The target is a DUF4404 family protein from Saccharospirillaceae, possibly a single domain of it: MPKQELKSLFQHLRDHLPEGETSAQQKMLMDQIAYHLHDEDSPDPVDPTLRDSVEMLIEDIEVDHPKSASIARNILETLAAIGV

The starting binder is a nanobody, numbered sequentially along its chain rather than by an antibody scheme: QVQLQESGGGLVMTGGSLRLSCAVSGRTLSTYNMAWFRQAPGKEREFVSGMLSNIDFTYSADSVKDRFTISRDKTKNTVYLQMNSLKPEDTAVYYCAAEKRGSGSLSLISDDYGYWGQGTQVTVSS

The predicted pose of the binder on its target:
């Protein structure tokens, strides 16, 4: 299931971008991504809102957290592979 | 073009509740990410709670988390802020705002919002 793969990648991202190292905007983006991936009533991960949130997060963190940005790019690659 | 009008502010005792309304006209509510901001005297305007236009995701500032809930009624083209367990530090002018352009992500930054209501005063007394 693509959702299970995405959940694993997101956990990896969260492990490398803990809340103590993030701004309020970045925390909101992480919560929005989590909503798409972990809420049982949430929309399908193919919703364009998920892709947009990941792209905005990468843009926000890539200078200060390049490894975390690389993990987030793997999420984008997985979304692209399923047609998102 | 789009106009926002807040209502429901007033004076309330500590521990009380209020429900603010933001009537949206000129465009449908689903066009915009919507947020509530507030500004206390002598302070900068701060984000309170917001919601995405296209899904039911909401986000609230830590200071009001679990006490304030943003919601909408699409048939009335109206956004609400339910405020419970009010404290004196919640005293402020509350503003409804709509983001300038569609975005898949909610912004906590007031400069990203291009449409604003006039504000409604909330005063919480001891």
């Amino acid at each position: 299931m693509p959702k299970q793969e995405l959940k694993s990648l997101f956990q990896h991202l969260r492990d490398h971008l803990p809340e103590g190292e993030t701004s309020a905007q970045q925390k909101m983006l992480m919560d929005q991504i989590a909503y798409h991936l972990h809420d049982e009533d949430s929309p399908d991960p193919v919703d364009p809102t998920l892709r947009d949130s990941v792209e905005m997060l990468i843009e926000d963190i890539e200078v200060d957290h390049p490894k975390s940005a690389s993990i987030a790019r793997n999420i984008l690659e997985t979304l692209a592979a399923i047609g998102v | 073009q789009v106009q926002l009008q807040e209502s429901g502010g007033g004076l309330v005792m500590t521990g009380g509740s209020l429900r603010l309304s933001c009537a949206v006209s000129g465009r449908t509510l689903s066009t915009y990410n919507m947020a509530w901001f507030r500004q206390a005297p002598g302070k900068e305007r701060e984000f309170v709670s917001g919601m995405l236009s296209n899904i039911d995701f909401t986000y609230s500032a830590d200071s009001v988390k679990d006490r304030f809930t943003i919601s909408r009624d699409k048939t009335k083209n109206t956004v609400y802020l339910q405020m419970n367990s009010l404290k004196p530090e919640d005293t402020a002018v509350y503003y409804c705002a709509a983001e300038k352009r569609g975005s898949g992500s909610l912004s906590l930054i007031s400069d990203d919002y291009g449409y604003w209501g006039q504000g409604t005063q909330v005063t919480v007394s001891s």

The site is mostly helical. It comprises target A24, Q25, K27, M28, L29, D31, Q32, Y35, H36, T49, D52, S53 and M56, with D47 in a loop. The nanobody approaches it with CDR2, including positions 52 to 59, and CDR3, including positions 103 to 109. All structures and outcomes here are computed, with binding judged by scoring predicted complexes rather than by measurement.

Each trial makes replacements in the incumbent, the best design up to that point.

Trial 1. What does I55->L + D56->E + Y59->L do in CDR2?

Result: The variant underperforms in silico. In the starting design, I55 rests against target Y35 and P43, D56 grazes Y35, and Y59 lies on target M28. The variant cannot be placed reliably, so its contacts are unknown and no single replacement can be blamed.

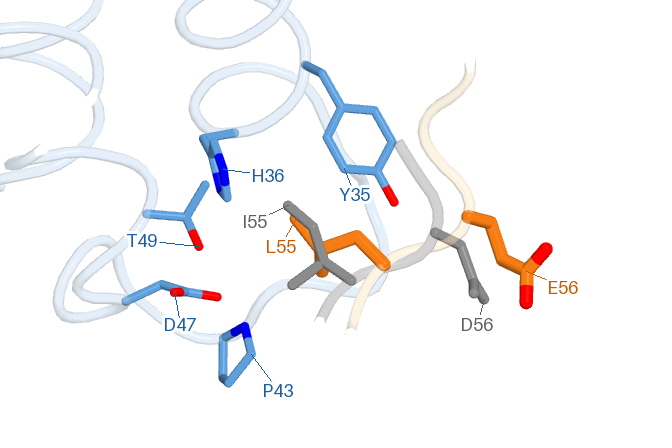
I55->L and D56->E near target Y35, P43 and D47, with old side chains gray, new ones orange and target residues blue. Only one of the repeated predictions is pictured each time, with dashes for its possible hydrogen bonds; only those that persist from model to model count as bonds in the text.

Trial 2. How does Y59->R + S107->P + L108->Y fare?

Result: Predicted affinity decreases. Binder L108 sits against target A24, Q25 and M28 and hydrogen-bonds to Q25 through its backbone, while S107 only brushes Q25. No dependable pose emerges. A bulky ring at 108, a stiffened CDR3 or a charge beside M28 could each contribute.

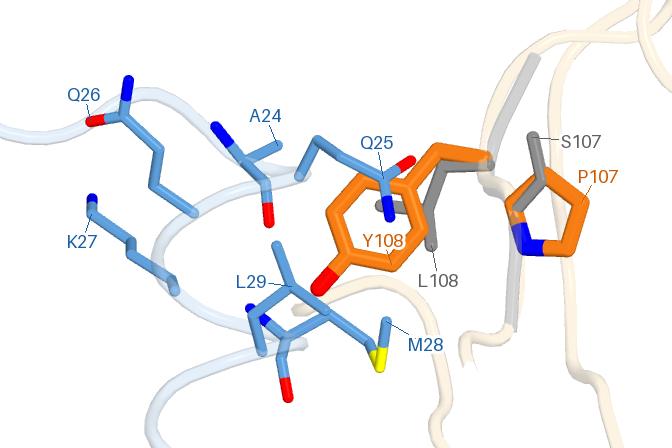
L108->Y and S107->P near target A24, Q25 and M28, overlaid on the earlier pose.

Trial 3. What follows from I55->K + G104->S + L108->V?

Result: Computed binding goes up, and this becomes the incumbent. K55 keeps the contact with target Y35, gives up P43 and forms a salt bridge with D47. S104 retains glycine's backbone hydrogen bond to target Q32, adds contact with T49 and D52, and hydrogen-bonds to D52. The smaller V108 preserves leucine's contacts.

Elsewhere, binder D56 gains a backbone hydrogen bond to Y35, and binder N54 loses its bond to T49. Pairing polar side chains with the target's aspartates plausibly helps, though no replacement is isolated.

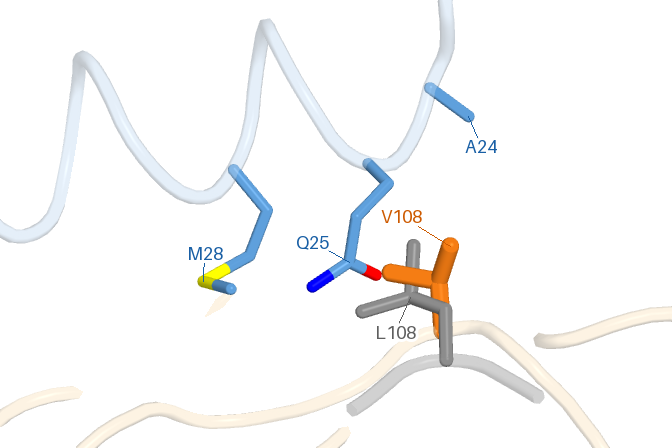
L108->V beside target A24, Q25 and M28.

Trial 4. What happens with F57->Q + Y59->F + S105->G?

Result: The design is far inferior by the score. In the incumbent, F57 lies across target M28, D31, Q32 and Y35, and Y59 covers K27, M28 and D31. S105 hydrogen-bonds to target S53 and touches M56. The variant, which has no credible pose, lacks a ring and two hydroxyls, and any of these losses may matter.

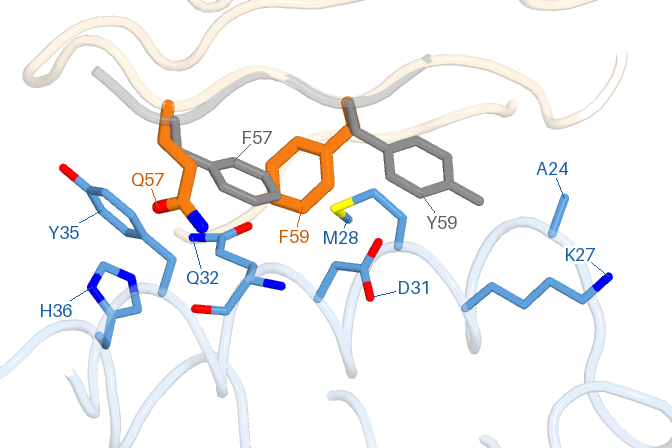
F57->Q and Y59->F near target M28, D31 and Y35, overlaid on the earlier pose.

Trial 5. What is the effect of S105->Y + I109->L in CDR3?

Result: Predicted affinity is essentially unchanged, and the incumbent stays. Y105 gives up serine's hydrogen bond to target S53 but reaches M28 and L29 as well as M56, so added nonpolar contact may offset the lost bond. Position 109 only skims target Q25 with either side chain.

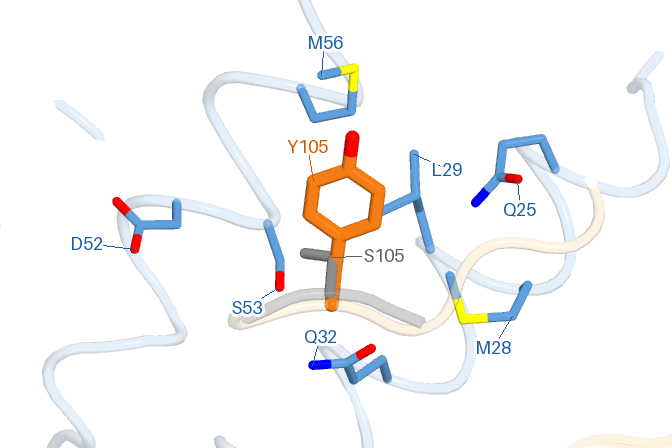
S105->Y among target M28, L29, S53 and M56.

Trial 6. What does V108->P do on its own?

Result: It is expected to reduce affinity sharply. Binder V108 nestles against target A24, Q25 and M28, with a backbone hydrogen bond to Q25. Proline is similar in size, but it has no backbone NH and restricts the loop's shape. Either feature could explain why the complex is no longer modelled with confidence.

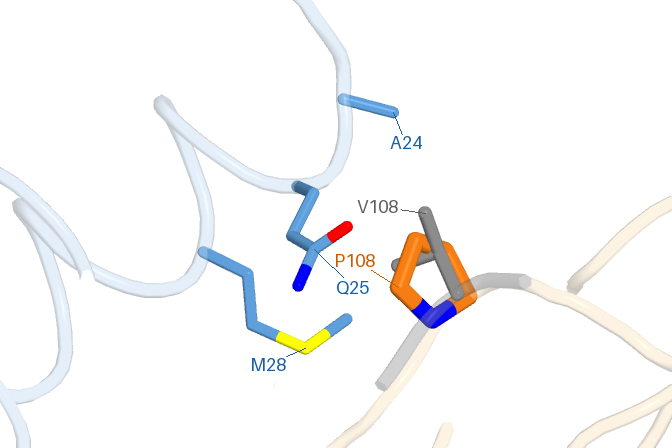
V108->P beside target A24, Q25 and M28.

Trial 7. How does Y59->K compare with the incumbent?

Result: Computed binding goes down steeply, and the pose becomes uncertain. Binder Y59 spans target K27, M28 and D31. Lysine could in principle pair with D31, but it would also sit near K27, and a flexible chain probably covers M28 less well than a flat ring.

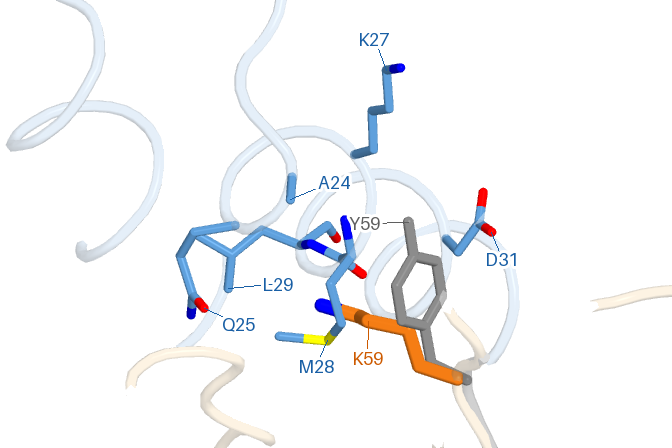
Y59->K near target K27, M28 and D31, overlaid on the earlier pose.

Trial 8. What comes of F57->E?

Result: The variant underperforms badly in silico and has no trustworthy pose. Binder F57 fills the helical surface formed by target M28, D31, Q32 and Y35. Glutamate removes the ring and would bring a negative charge close to D31, likely a poor exchange on both counts.

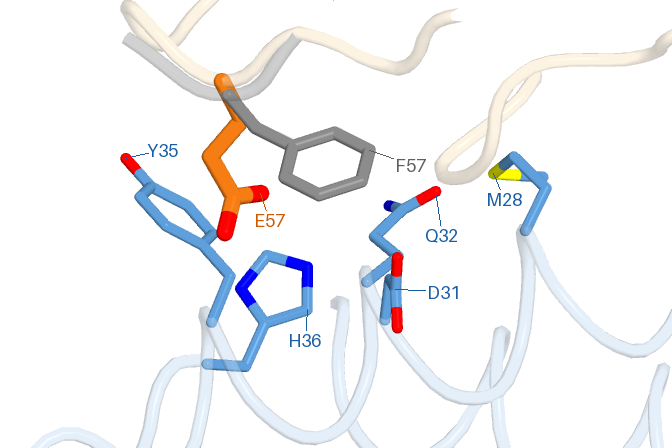
F57->E near target M28, D31, Q32 and Y35, overlaid on the earlier pose.

Trial 9. Where does F57->W + Y59->K + L106->F lead?

Result: Predicted affinity decreases greatly. Beyond the two CDR2 rings, this alters L106, which leans on target M28 and makes backbone hydrogen bonds to Q25 and Q32. The variant's placement is unreliable. Since Y59->K alone causes a large drop, little can be learned about the larger side chains at 57 and 106.

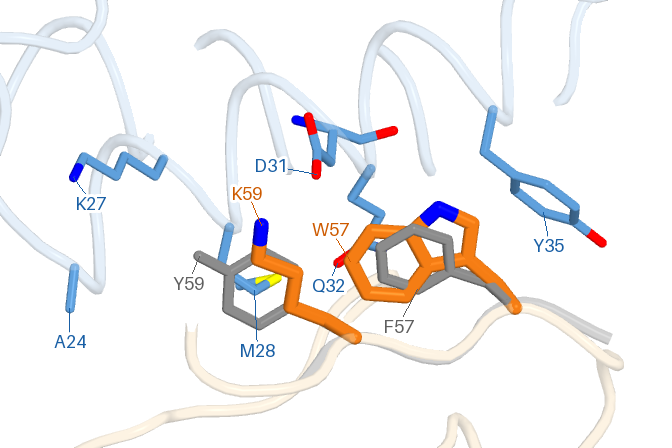
F57->W and Y59->K near target K27, M28 and Y35, overlaid on the earlier pose.

Trial 10. What about Y59->E by itself?

Result: It is much inferior by the score, with no convincing pose. Glutamate might complement target K27, but D31 is nearby and the ring over M28 is gone. With both charges scoring poorly, the likelier cause is the loss of tyrosine itself.

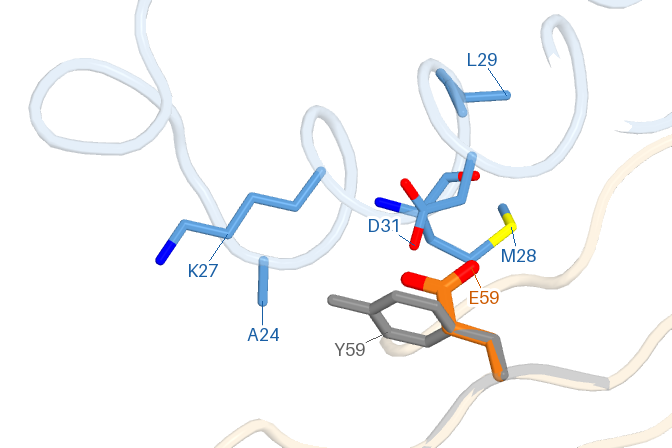
Y59->E near target K27, M28 and D31, overlaid on the earlier pose.

Trial 11. How does the design respond to F57->Y + Y59->E + L106->M?

Result: Computed binding goes down a long way. The replacements at 57 and 106 are chemically mild, although both residues touch target M28 in the incumbent. They do not make up for Y59->E, and without a reliable pose their own effects stay hidden.

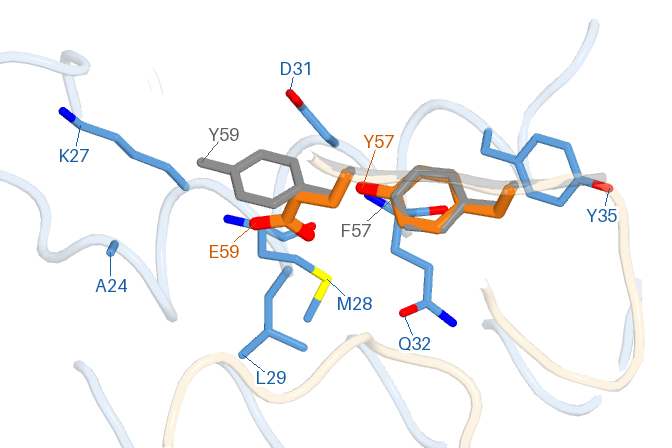
F57->Y and Y59->E near target M28, D31 and Y35, overlaid on the earlier pose.

Trial 12. What does L52->N + Y59->I + V108->F bring?

Result: The combination is expected to reduce affinity greatly. Binder L52 ordinarily rests on target Q32, Y59 covers M28 and its neighbours, and V108 fits against A24, Q25 and M28. The new arrangement cannot be modelled dependably. Losing the tyrosine may be enough, and phenylalanine could also crowd the helix.

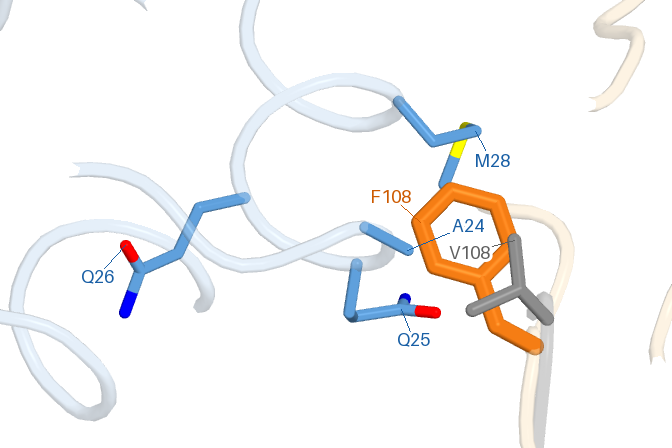
V108->F near target A24, Q25 and M28, overlaid on the earlier pose.

Trial 13. What is the outcome of S105->R + S107->D + I109->L?

Result: This variant underperforms in silico. R105 loses the hydrogen bond to target S53 and stretches along Q25, M28, L29 and M56 without forming a salt bridge. D107 and L109 make only glancing contact with Q25. As I109->L also appears in the neutral trial 5, suspicion falls on the new charges, particularly arginine on a largely nonpolar patch.

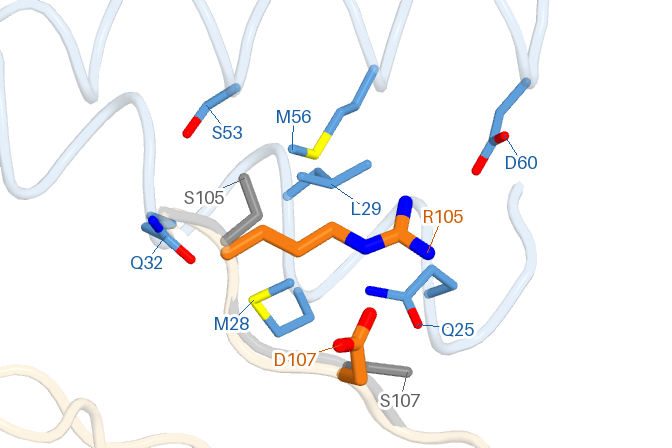
S105->R and S107->D near target Q25, M28, L29 and M56.

Trial 14. What difference does S107->T make?

Result: Predicted affinity increases, and the replacement is carried forward. Serine is only just in reach of target Q25 and M28, whereas T107 hydrogen-bonds to Q25. Threonine's extra methyl may help orient its hydroxyl. The gain comes even though binder F57 loses contact with M28 and L106 loses its backbone bond to Q25.

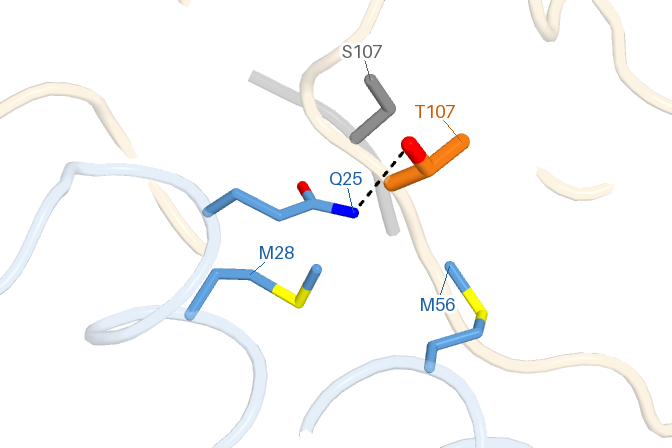
S107->T near target Q25, M28 and M56.

Trial 15. How does L52->P + S105->V perform?

Result: It is far superior by the score and becomes the incumbent. P52 largely withdraws from target Q32. V105 forfeits the hydrogen bonds that serine makes to Q32 and S53 in the trial 14 design, yet stays against D52, S53 and M56. Binder K55 shifts from target Y35 to H36, and binder S103 now meets target D52.

The contacts alone do not explain so large a gain. Valine may suit the surface beside M56, and proline may steady CDR2, but their effects cannot be separated.

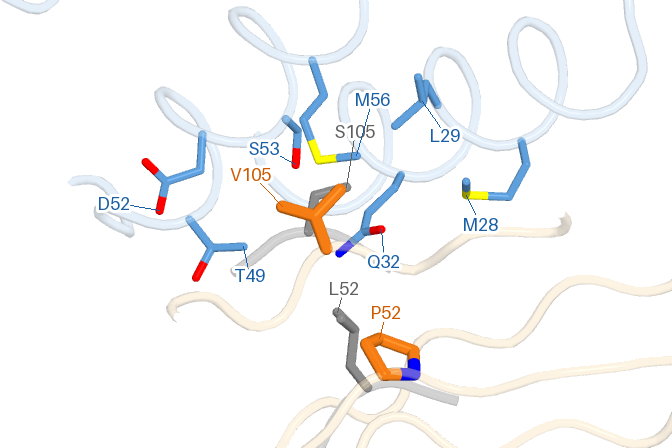
S105->V and L52->P near target Q32, D52, S53 and M56.

Trial 16. What happens under K55->I + S104->H?

Result: Computed binding goes down. Back at isoleucine, position 55 touches target Y35 but loses H36, T49 and the salt bridge to D47. Binder D56 also loses its backbone bond to Y35. H104 keeps serine's backbone bond to Q32, which points to the lysine as the likelier loss, without proving it.

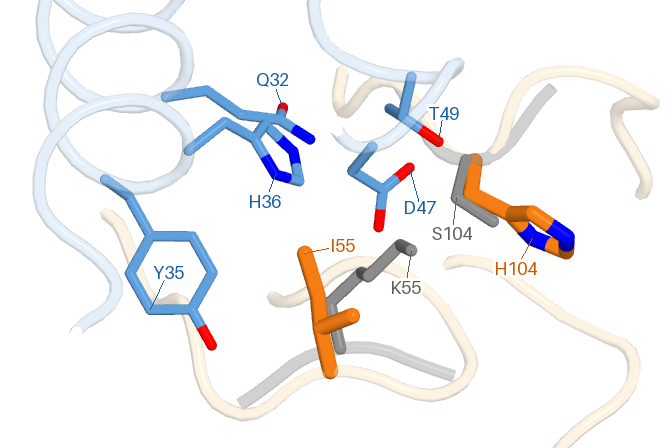
K55->I and S104->H near target Q32, Y35, H36 and D47.

Trial 17. What does F57->L + Y59->F + S103->T produce?

Result: Predicted affinity decreases sharply. L57 keeps only target Y35, letting go of D31 and Q32. F59 leaves K27 and lies on M28, D31, Q32 and Y35, much as F57 once did, while binder framework residue F47 reaches M28. T103 touches target D52 as serine does.

The backbone bonds from binder D56 to Y35 and from S104 to Q32 disappear. The nanobody seems to have slipped along the helix, suggesting that the original rings help set its position.

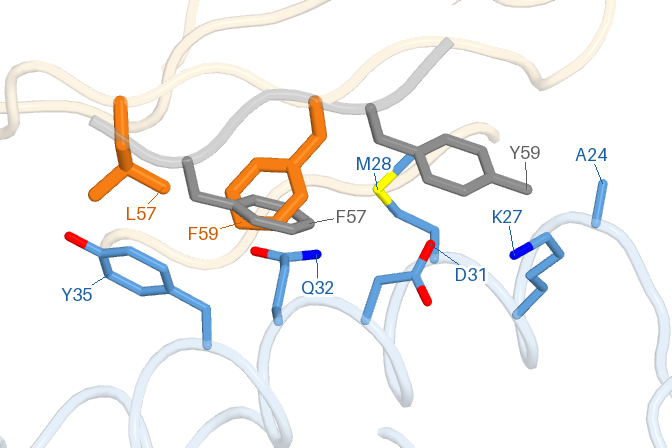
Y59->F and F57->L near target K27, M28, Q32 and Y35.

The best design overall comes from trial 15 and carries L52->P + I55->K + G104->S + S105->V + S107->T + L108->V. It far outperforms the start in silico, although its predicted interface is only moderately confident.

Its sequence is: QVQLQESGGGLVMTGGSLRLSCAVSGRTLSTYNMAWFRQAPGKEREFVSGMPSNKDFTYSADSVKDRFTISRDKTKNTVYLQMNSLKPEDTAVYYCAAEKRGSSVLTVISDDYGYWGQGTQVTVSS

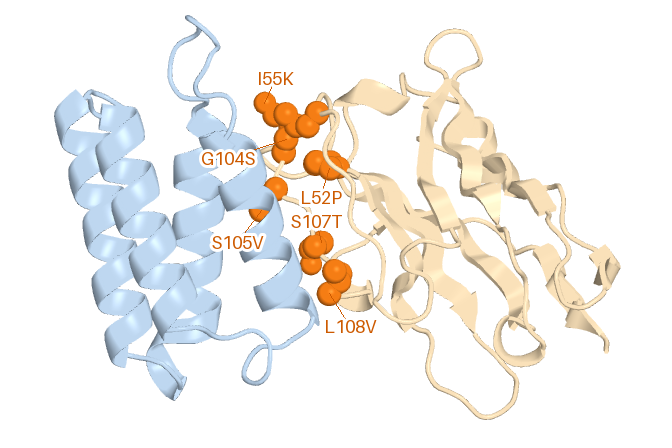
The whole final complex, with the target pale blue, the binder pale orange and side chains that differ from the start as orange spheres.

For this target, the predictions favor a pair of CDR2 rings along the helix: F57 against target D31, Q32 and Y35, and Y59 against K27, M28 and D31. Every variant that alters either one scores lower, though only charged replacements are tested alone. At the edges they favor complementary charges, with binder K55 paired to target D47 and, in the final model, framework D62 paired to K27. Proline at binder position 52 is favored in combination with V105.

In CDR3, the predictions favor compact side chains: valine at 105 beside target M56, threonine at 107 bonding to Q25, and an aliphatic residue such as valine at 108 against A24, Q25 and M28. Binder L106 also covers M28, and the backbones of S104, L106 and V108 hold target Q32 and Q25. The clearest things to avoid are glutamate at 57, either charge at 59 and proline at 108. Charges at 105 and 107 and aromatic rings at 108 also look unfavorable, but that evidence comes only from combined replacements.